Client: My target is the Activator of Hsp90 ATPase homologue 1/2-like C-terminal domain-containing protein from Robiginitomaculum sp.

Target sequence: MDNYTAVINTDKSPKDAFIVVSQDIGSWWSEFEGSLNKLGDEAIFSFKPNPTTWTFRVTGYEEQRYFELACVKANHPHEGLPATIREEWLGTKLIFEIEPDGDGSKITLTHKGLVPRLDCYEVCVGGWDHFFKNSLKNYLDSRRG

Starting minibinder: NNEKHSEKQEIIFLLEELLEFLYRMLKELRNRNGGKDEKSKELRKAIIFMIWSTMWALNRMQR

Here is the predicted structure of the unmutated complex.
């Protein structure tokens, strides 16, 4: 149980939460080019001015319930950290699980392969704490007032 | 419009300078005690959060 995992709750339905997680990911996480609409779709995510890019493939797509991305290319540098972190996300998976919670939803992120022994762990956990726990939560809460 | 562009570019420049400073702070803290210093852990977390917030702001400014 060493994979990064985090949970947020929202008053948005599983349908609306799924759309935000899967289709609005550029609004709460990273800009991307490509498509995330069905199994096998690929998207290139980037952070500027940092030269970070990742290519993810949709490997799980179950509306209202499950969205999974496998990292198929990775270049994730951070100044002051070992060069080996550039490819540490390669082969890892982002797994989003959505469960009904009353009229709303519970959203769980598991980053399968993001484990404490990775050189990037501390920085990447901080990234998910910022984007998943804070940005996504705020984005969900701001919709429809 | 030129005035708004100039103000936006000033903010972008300052955010880039802040980002460089934050990276240098993180590097310094990670070099202490071989990167295993428990006392600096909460400070490193705070700096990492600020790094990601600054990067987020830069991406929003350049959209």
């Amino acid at each position: 149980m060493d994979n990064y995992t985090a949970v947020i709750n929202t008053d948005k339905s599983p349908k609306d939460a799924f759309i935000v997680v899967s289709q609005d990911i550029g609004s709460w996480w990273s800009e991307f080019e490509g498509s995330l609409n069905k199994l096998g779709d690929e998207a290139i995510f980037s952070f500027k001015p940092n030269p970070t890019t990742w290519t993810f493939r949709v490997t799980g797509y179950e509306e209202q319930r499950y969205f999974e991305l496998a990292c198929v290319k990775a270049n994730h540098p951070h100044e002051g950290l070992p060069a080996t972190i550039r490819e540490e996300w390669l082969g890892t998976k982002l797994i989003f699980e959505i469960e009904p919670d009353g009229d709303g939803s519970k959203i769980t992120l598991t980053h399968k392969g993001l484990v404490p022994r990775l050189d990037c762990y501390e920085v990447c956990v901080g990234g998910w704490d910022h984007f998943f726990k804070n940005s996504l939560k705020n984005y969900l809460d701001s919709r429809r007032g | 419009n030129n005035e708004k562009h100039s103000e936006k570019q000033e903010i972008i420049f300052l955010l880039e300078e802040l980002l460089e400073f934050l990276y240098r702070m993180l590097k310094e803290l990670r070099n202490r005690n071989g990167g295993k210093d428990e006392k600096s852990k909460e400070l490193r977390k705070a700096i990492i959060f600020m790094i990601w917030s600054t990067m987020w702001a830069l991406n929003r400014m350049q959209r």

How does the binder sit?

Consultant: It uses two helices. On the first, Tyr23 meets the target's His78 loop. On the second, Trp52 nestles among target Phe47, Val123, His130 and Phe131, while Arg44 pairs with target Glu122. All structures and outcomes here are computed, not measured.

Client: The first trial is p.Glu16Lys, in the first helix, where Glu16 has no consistent target partner. How does it affect affinity?

Consultant: There is no discernible predicted effect, although the lysine reaches target Pro49. The starting design stays.

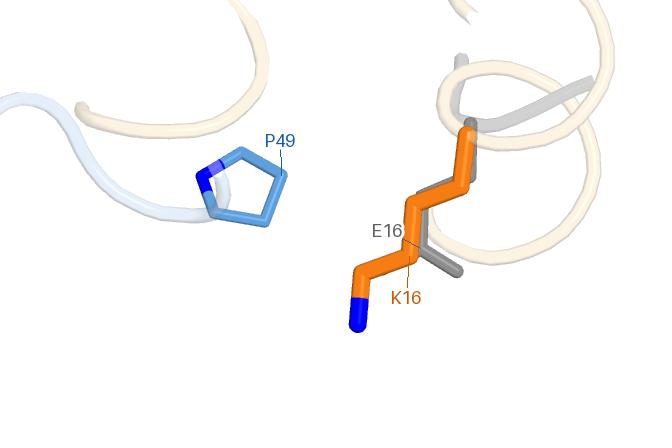
The p.Glu16Lys change near target Pro49, with the old side chain gray, the new one orange and target residues blue. Here and below, any dashes link polar atoms that lie close in one sampled model; some don't hold up in repeat predictions, and the text doesn't count them.

Client: In the second helix, Phe49 rests against target His130 and Arg60 grazes target Ser27. Is binding better or worse after p.Phe49Tyr with p.Arg60Lys?

Consultant: Neither; it is expected to be similar, so both are dropped. Tyrosine adds a hydrogen bond to target Asn134, but both changes largely preserve the original chemistry.

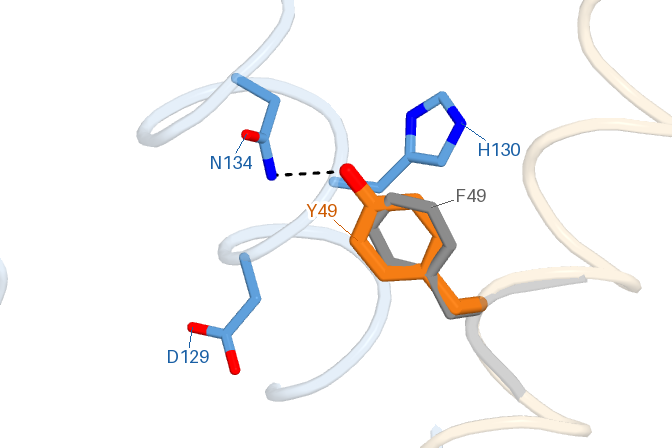
The p.Phe49Tyr change beside target Asp129, His130 and Asn134.

Client: Further along that helix, Met55 touches target Phe47 and Asn50, and Trp56 touches target Phe131. Does p.Met55Gln with p.Trp56Asp enhance binding?

Consultant: Yes, the predictions say it does, and both carry forward. Gln55 keeps Phe47 and hydrogen-bonds to the backbone of target Lys48; Asp56 keeps Phe131 and bonds to target His130. Polar groups finding partners probably explain the gain, though the credit can't be divided.

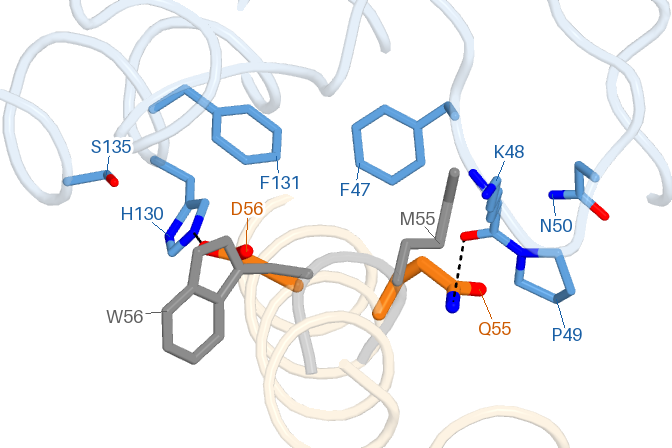
The p.Met55Gln and p.Trp56Asp changes among target Phe47, Lys48, His130 and Phe131.

Client: Phe49 now lies against target Asp129, His130 and Asn134, and terminal Arg63 skims target Gly26 and Glu31. Should p.Phe49Met with p.Arg63Phe go into affinity maturation?

Consultant: No; the pair seems to undermine predicted binding. Phe63 touches Glu31, but Met49 loses the ring's contacts, perhaps because a flexible chain covers that surface poorly.

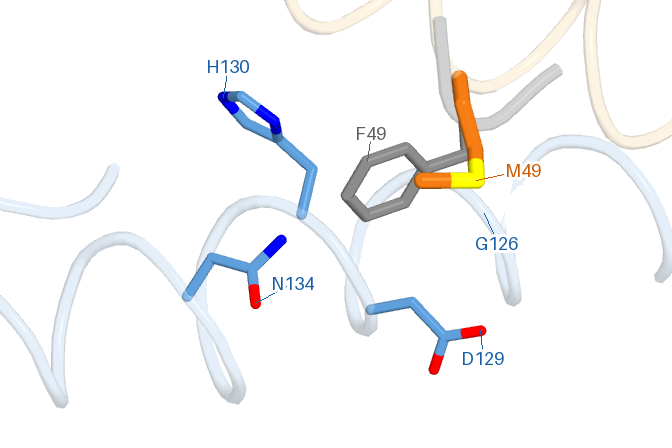
The p.Phe49Met change near target Asp129, His130 and Asn134.

Client: Asp56 bonds to target His130 and touches Phe131. Does p.Asp56Ser strengthen the hold?

Consultant: No, modelled binding stays roughly where it was, and Asp56 remains. Serine loses Phe131 but keeps the hydrogen bond, suggesting that a negative charge isn't essential.

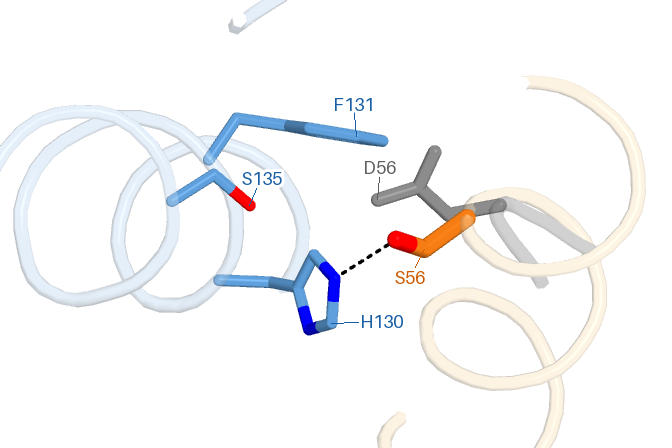
The p.Asp56Ser change beside target His130, Phe131 and Ser135.

Client: Lys27, in the first helix, currently has no lasting target contact. Suppose p.Lys27Val were present. Would the binder be poorer?

Consultant: No, it is predicted to be better, and becomes the best design so far. Valine settles against target Gly80 and Leu81, and binder Arg30 gains a bond to the backbone of target Asp119. A compact hydrophobic group likely suits this loop better than a long, charged one.

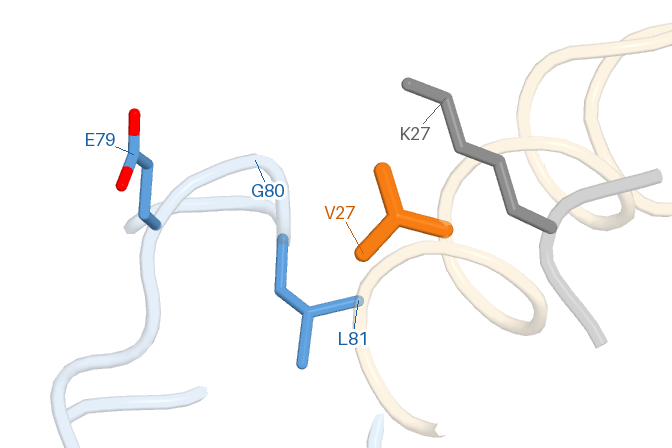
The p.Lys27Val change beside target Glu79, Gly80 and Leu81.

Client: Leu19, in the first helix, brushes target Pro49, while Arg63 now bonds to the backbone of target Gly26 and Ser27. What does p.Leu19Met with p.Arg63Gly do to affinity?

Consultant: Predicted affinity decreases, so neither stays. Met19 loses Pro49, and Gly63 only grazes target Glu31. Losing arginine's hydrogen bonds is a plausible cause.

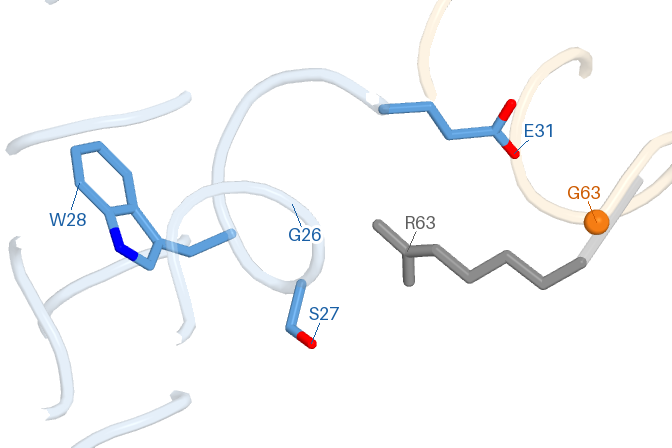
The p.Arg63Gly change near target Gly26, Ser27 and Glu31.

Client: In the second helix, Ile48 sits against target Glu122 and Val123, and Arg60 skims target Ser135. Better or worse after p.Ile48Met with p.Arg60Met?

Consultant: Much worse, by prediction, so both are dropped. No reliable binding arrangement emerges, leaving no contacts to explain it. Isoleucine's branched shape may matter, but Arg60 changes too.

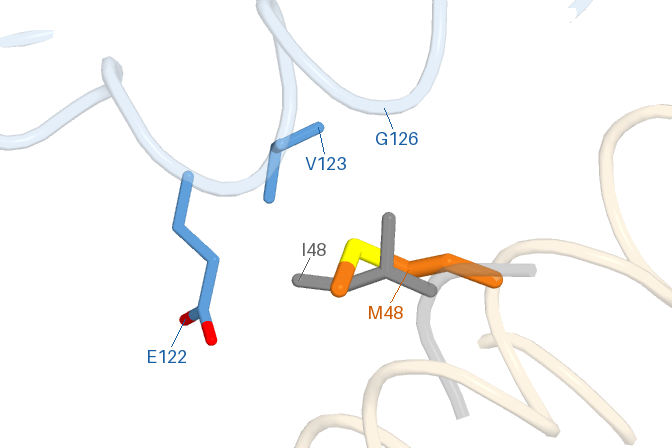
The p.Ile48Met change near target Glu122, Val123 and Gly126.

Client: Leu26, in the first helix, lightly touches target Glu122 and Val123; Arg44 forms a salt bridge with Glu122. Does p.Leu26Thr with p.Arg44Ala enhance binding?

Consultant: No, it reduces computed binding and is set aside. Neither new residue engages the target, and binder Arg30 also loses its salt bridge to Glu122. Leaving that acid without positive partners probably contributes.

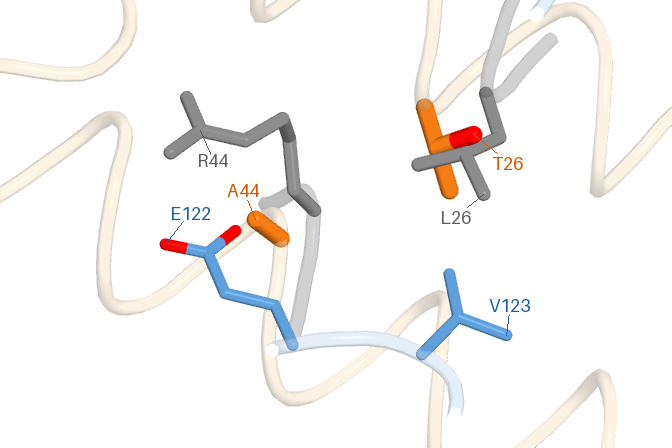
The p.Leu26Thr and p.Arg44Ala changes near target Glu122 and Val123.

Client: Tyr23 leans on target His78, and Val27 on target Gly80 and Leu81. Should p.Tyr23Gln with p.Val27Lys go forward?

Consultant: No; it appears to weaken modelled binding. Both positions lose contact and the binder shifts. This fits the earlier preference for valine, although it leaves tyrosine's own contribution uncertain.

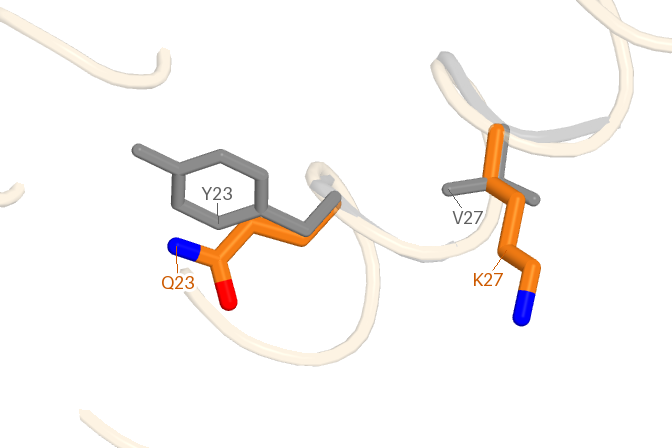
The p.Tyr23Gln and p.Val27Lys changes, with the old binder overlaid on the new pose and no target residue near enough to draw.

Client: Ile48 contacts target Glu122 and Val123; Gln55 contacts target Phe47 and the Lys48 backbone. Does p.Ile48Asn with p.Gln55Lys strengthen the hold?

Consultant: No, predicted binding gets weaker, so neither is kept. Asn48 retains only Val123, Lys55 moves to target Pro49, and the binder repositions, pulling Val27 off its loop. Reduced hydrophobic contact and the lost backbone bond may both count.

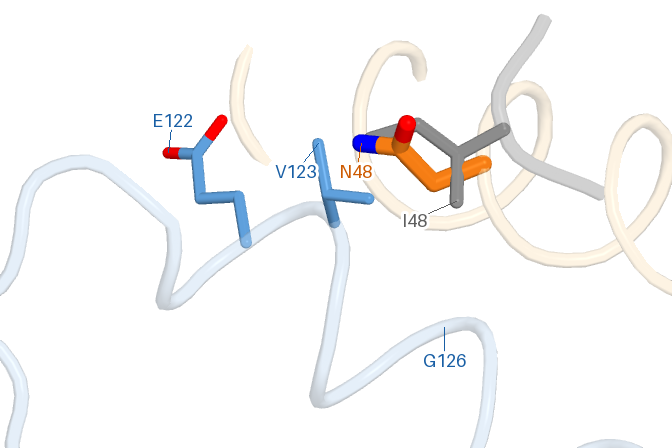
The p.Ile48Asn change near target Glu122, Val123 and Gly126.

Client: Arg30, in the first helix, touches target Leu81, bonds to Asp119's backbone and pairs with Glu122. Gln62, ending the second helix, grazes target Glu31 and Lys48. Would p.Arg30Tyr with p.Gln62Leu make a poorer binder?

Consultant: No, a better one is predicted, and it becomes the best design so far. Tyr30 rests on Leu81 and hydrogen-bonds to Glu122, while binder Lys36 takes over the Asp119 bond. Leu62 remains peripheral. A ring with a hydroxyl plausibly suits this mixed surface, though tyrosine isn't tested alone.

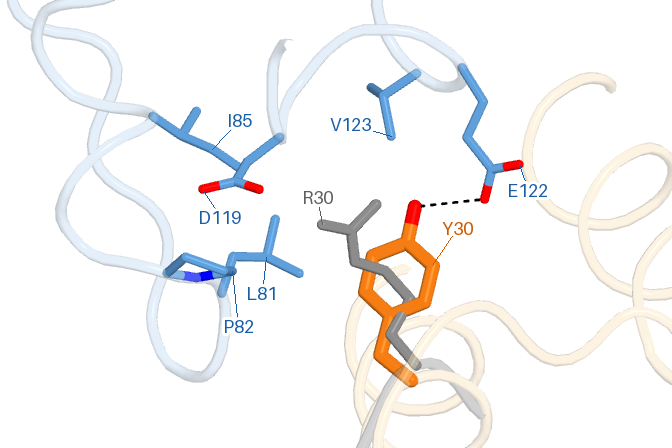
The p.Arg30Tyr change among target Leu81, Asp119 and Glu122.

Client: Lys36, in the loop between the helices, has that Asp119 bond and touches target Glu122. How does p.Lys36Arg affect affinity?

Consultant: Predicted affinity is essentially unchanged, and lysine stays. Arginine bonds to the backbone of target Pro116 instead, apparently an even trade.

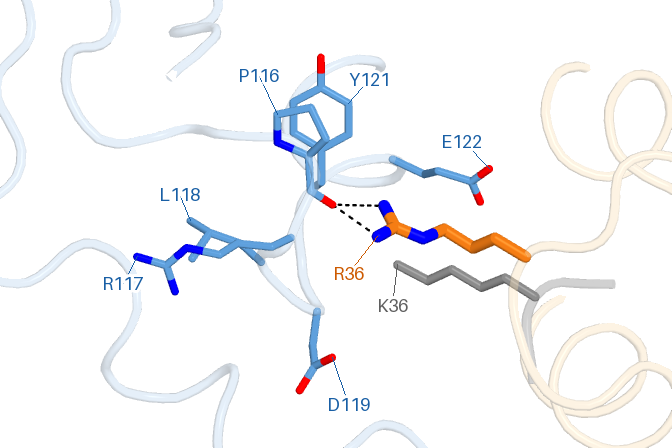
The p.Lys36Arg change near target Pro116, Asp119 and Glu122.

Client: Tyr30 engages target Leu81 and Glu122. Asp56 now bonds to target His130 and Ser135. Better or worse after p.Tyr30Arg with p.Asp56Glu?

Consultant: Worse, according to the predictions, so both are dropped. Arg30 recovers its earlier contacts, but Lys36 loses its backbone bond. Glu56 loses both hydrogen bonds, perhaps being too long where aspartate and serine fit. Either change could be responsible.

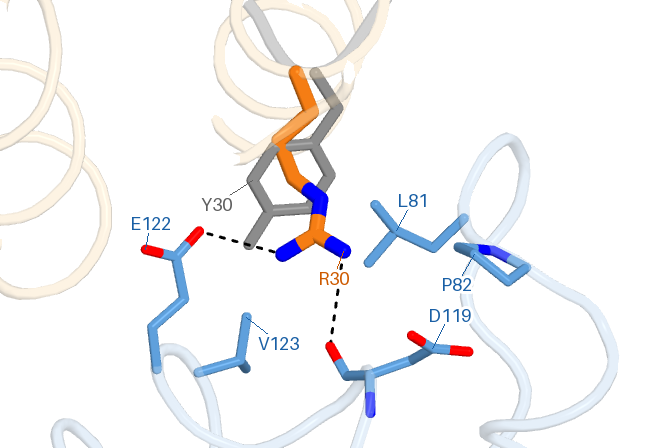
The p.Tyr30Arg change among target Leu81, Asp119 and Glu122.

Client: Leu26 brushes target Val123, and Gln55 holds target Phe47 and the Lys48 backbone. Does p.Leu26Ile with p.Gln55Gly enhance binding?

Consultant: No, it sharply reduces predicted binding and is discarded. Ile26 doesn't engage, Gly55 merely skims target Pro49, and several first-helix contacts disappear. Glycine gives up the side-chain hydrogen bond and may also loosen the helix.

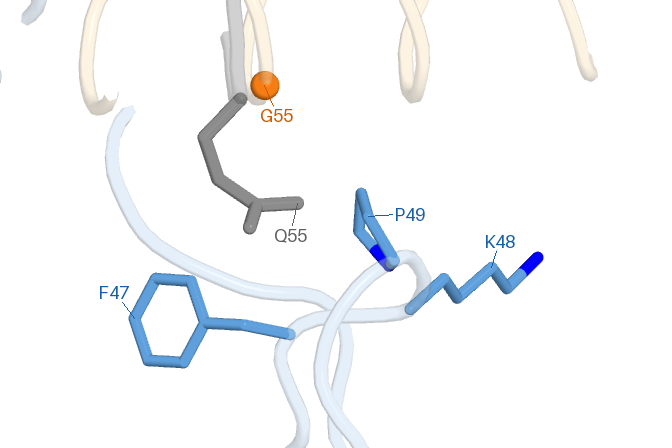
The p.Gln55Gly change near target Phe47, Lys48 and Pro49.

Client: In the second helix, Lys41 has no regular target partner and Ser53 grazes target His130. Should p.Lys41Arg with p.Ser53Ala go into maturation?

Consultant: It is optional; predicted binding seems unaffected, and the pair is left out. Arg41 stays unengaged and Ala53 still skims His130, so these positions probably contribute little.

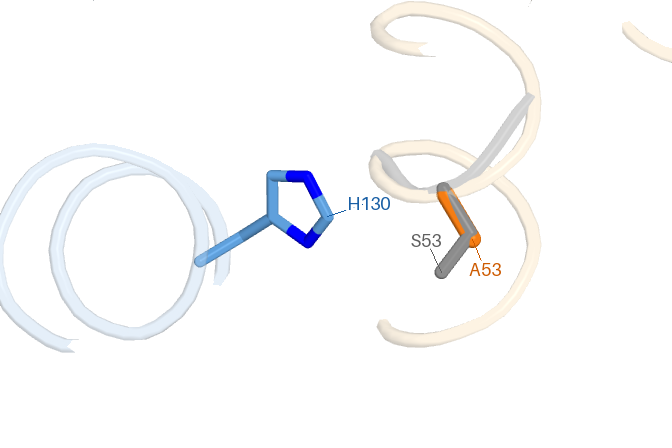
The p.Ser53Ala change beside target His130.

Client: Asn2, at the start of the first helix, doesn't engage the target. Asn59, in the second, touches target Phe47 and bonds to the Trp29 backbone. Does p.Asn2Ser with p.Asn59Gln strengthen the hold?

Consultant: No, expected binding is about the same, and neither is adopted. Ser2 stays unengaged, while Gln59 keeps both interactions, presumably through the same amide group.

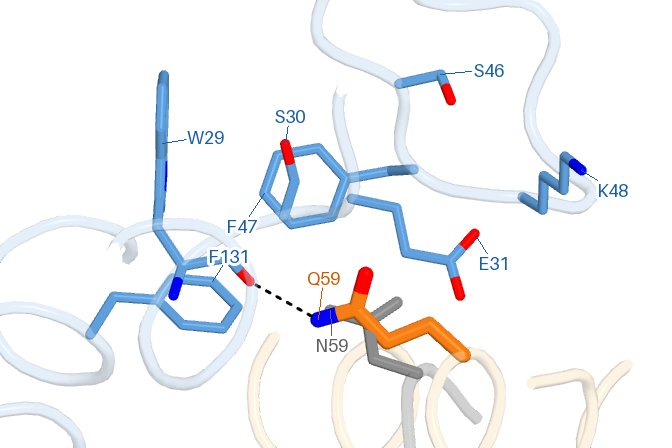
The p.Asn59Gln change near target Trp29, Glu31 and Phe47.

Client: Suppose p.Asn59Gln came with p.Phe21Ser, at a first-helix position lacking steady target contact. Would the binder be poorer?

Consultant: No, it is predicted to be about as good, so nothing changes. Gln59 again holds target Trp29 and Phe47, and Ser21 stays out of the interface.

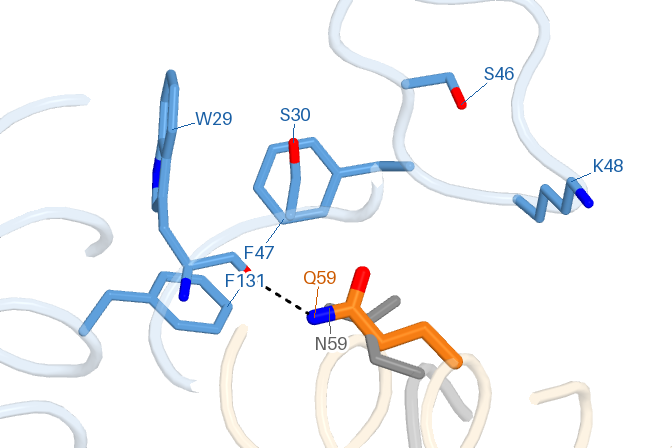
The p.Asn59Gln change near target Trp29, Phe47 and Phe131.

Client: Leu26 skims target Val123, and Ile48 lies against it and Glu122. What does p.Leu26Asn with p.Ile48Phe do to affinity?

Consultant: Predicted affinity falls steeply, and both are dropped. No dependable complex emerges, so the cause is uncertain. Phenylalanine may crowd the site, or asparagine may disturb packing between the binder's helices.

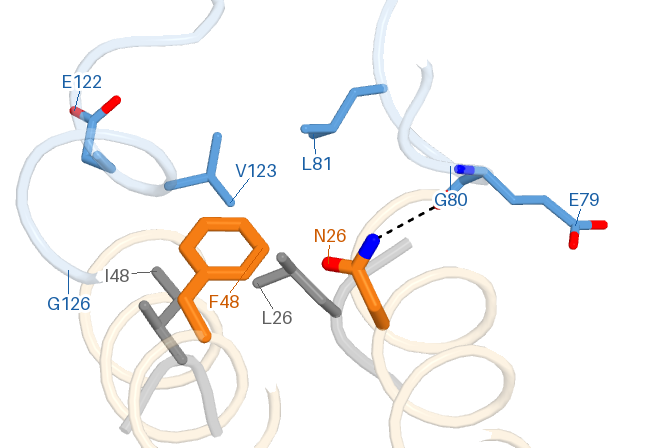
The p.Leu26Asn and p.Ile48Phe changes near target Leu81, Glu122 and Val123.

Client: Which design is best overall?

Consultant: The one carrying p.Lys27Val, p.Arg30Tyr, p.Met55Gln, p.Trp56Asp and p.Gln62Leu. It is predicted to bind far better than the start, with a confidently modelled interface.

Final sequence: NNEKHSEKQEIIFLLEELLEFLYRMLVELYNRNGGKDEKSKELRKAIIFMIWSTQDALNRMLR

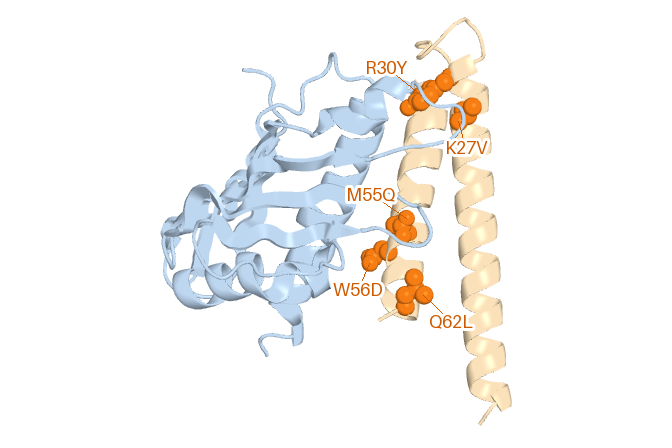
The final complex, with the target pale blue, the binder pale orange and side chains that differ from the start as orange spheres.

Client: So what does this target want from a binder?

Consultant: The predictions favor a hydrophobic center ringed by hydrogen bonds. Binder Trp52, never varied, lies at that center, with Ile48 against target Val123. The target's His78 to Leu81 loop suits Tyr23, a compact hydrophobic residue at 27 and apparently tyrosine at 30, while Lys36 and Arg44 supply positive charge near target Asp119 and Glu122.

Along the second helix, they favor an aromatic ring at 49, glutamine at 55, a short hydrogen-bonding residue at 56 and an amide at 59, followed by Arg63 reaching the target's backbone.

Avoid lysine at 27, and be wary of glutamate at 56 or of stripping the side chains from 44, 55 or 63. Every replacement of Leu26, Ile48 or Gln55 lowers predicted binding, but always alongside a second change, so the case for keeping each is suggestive rather than settled.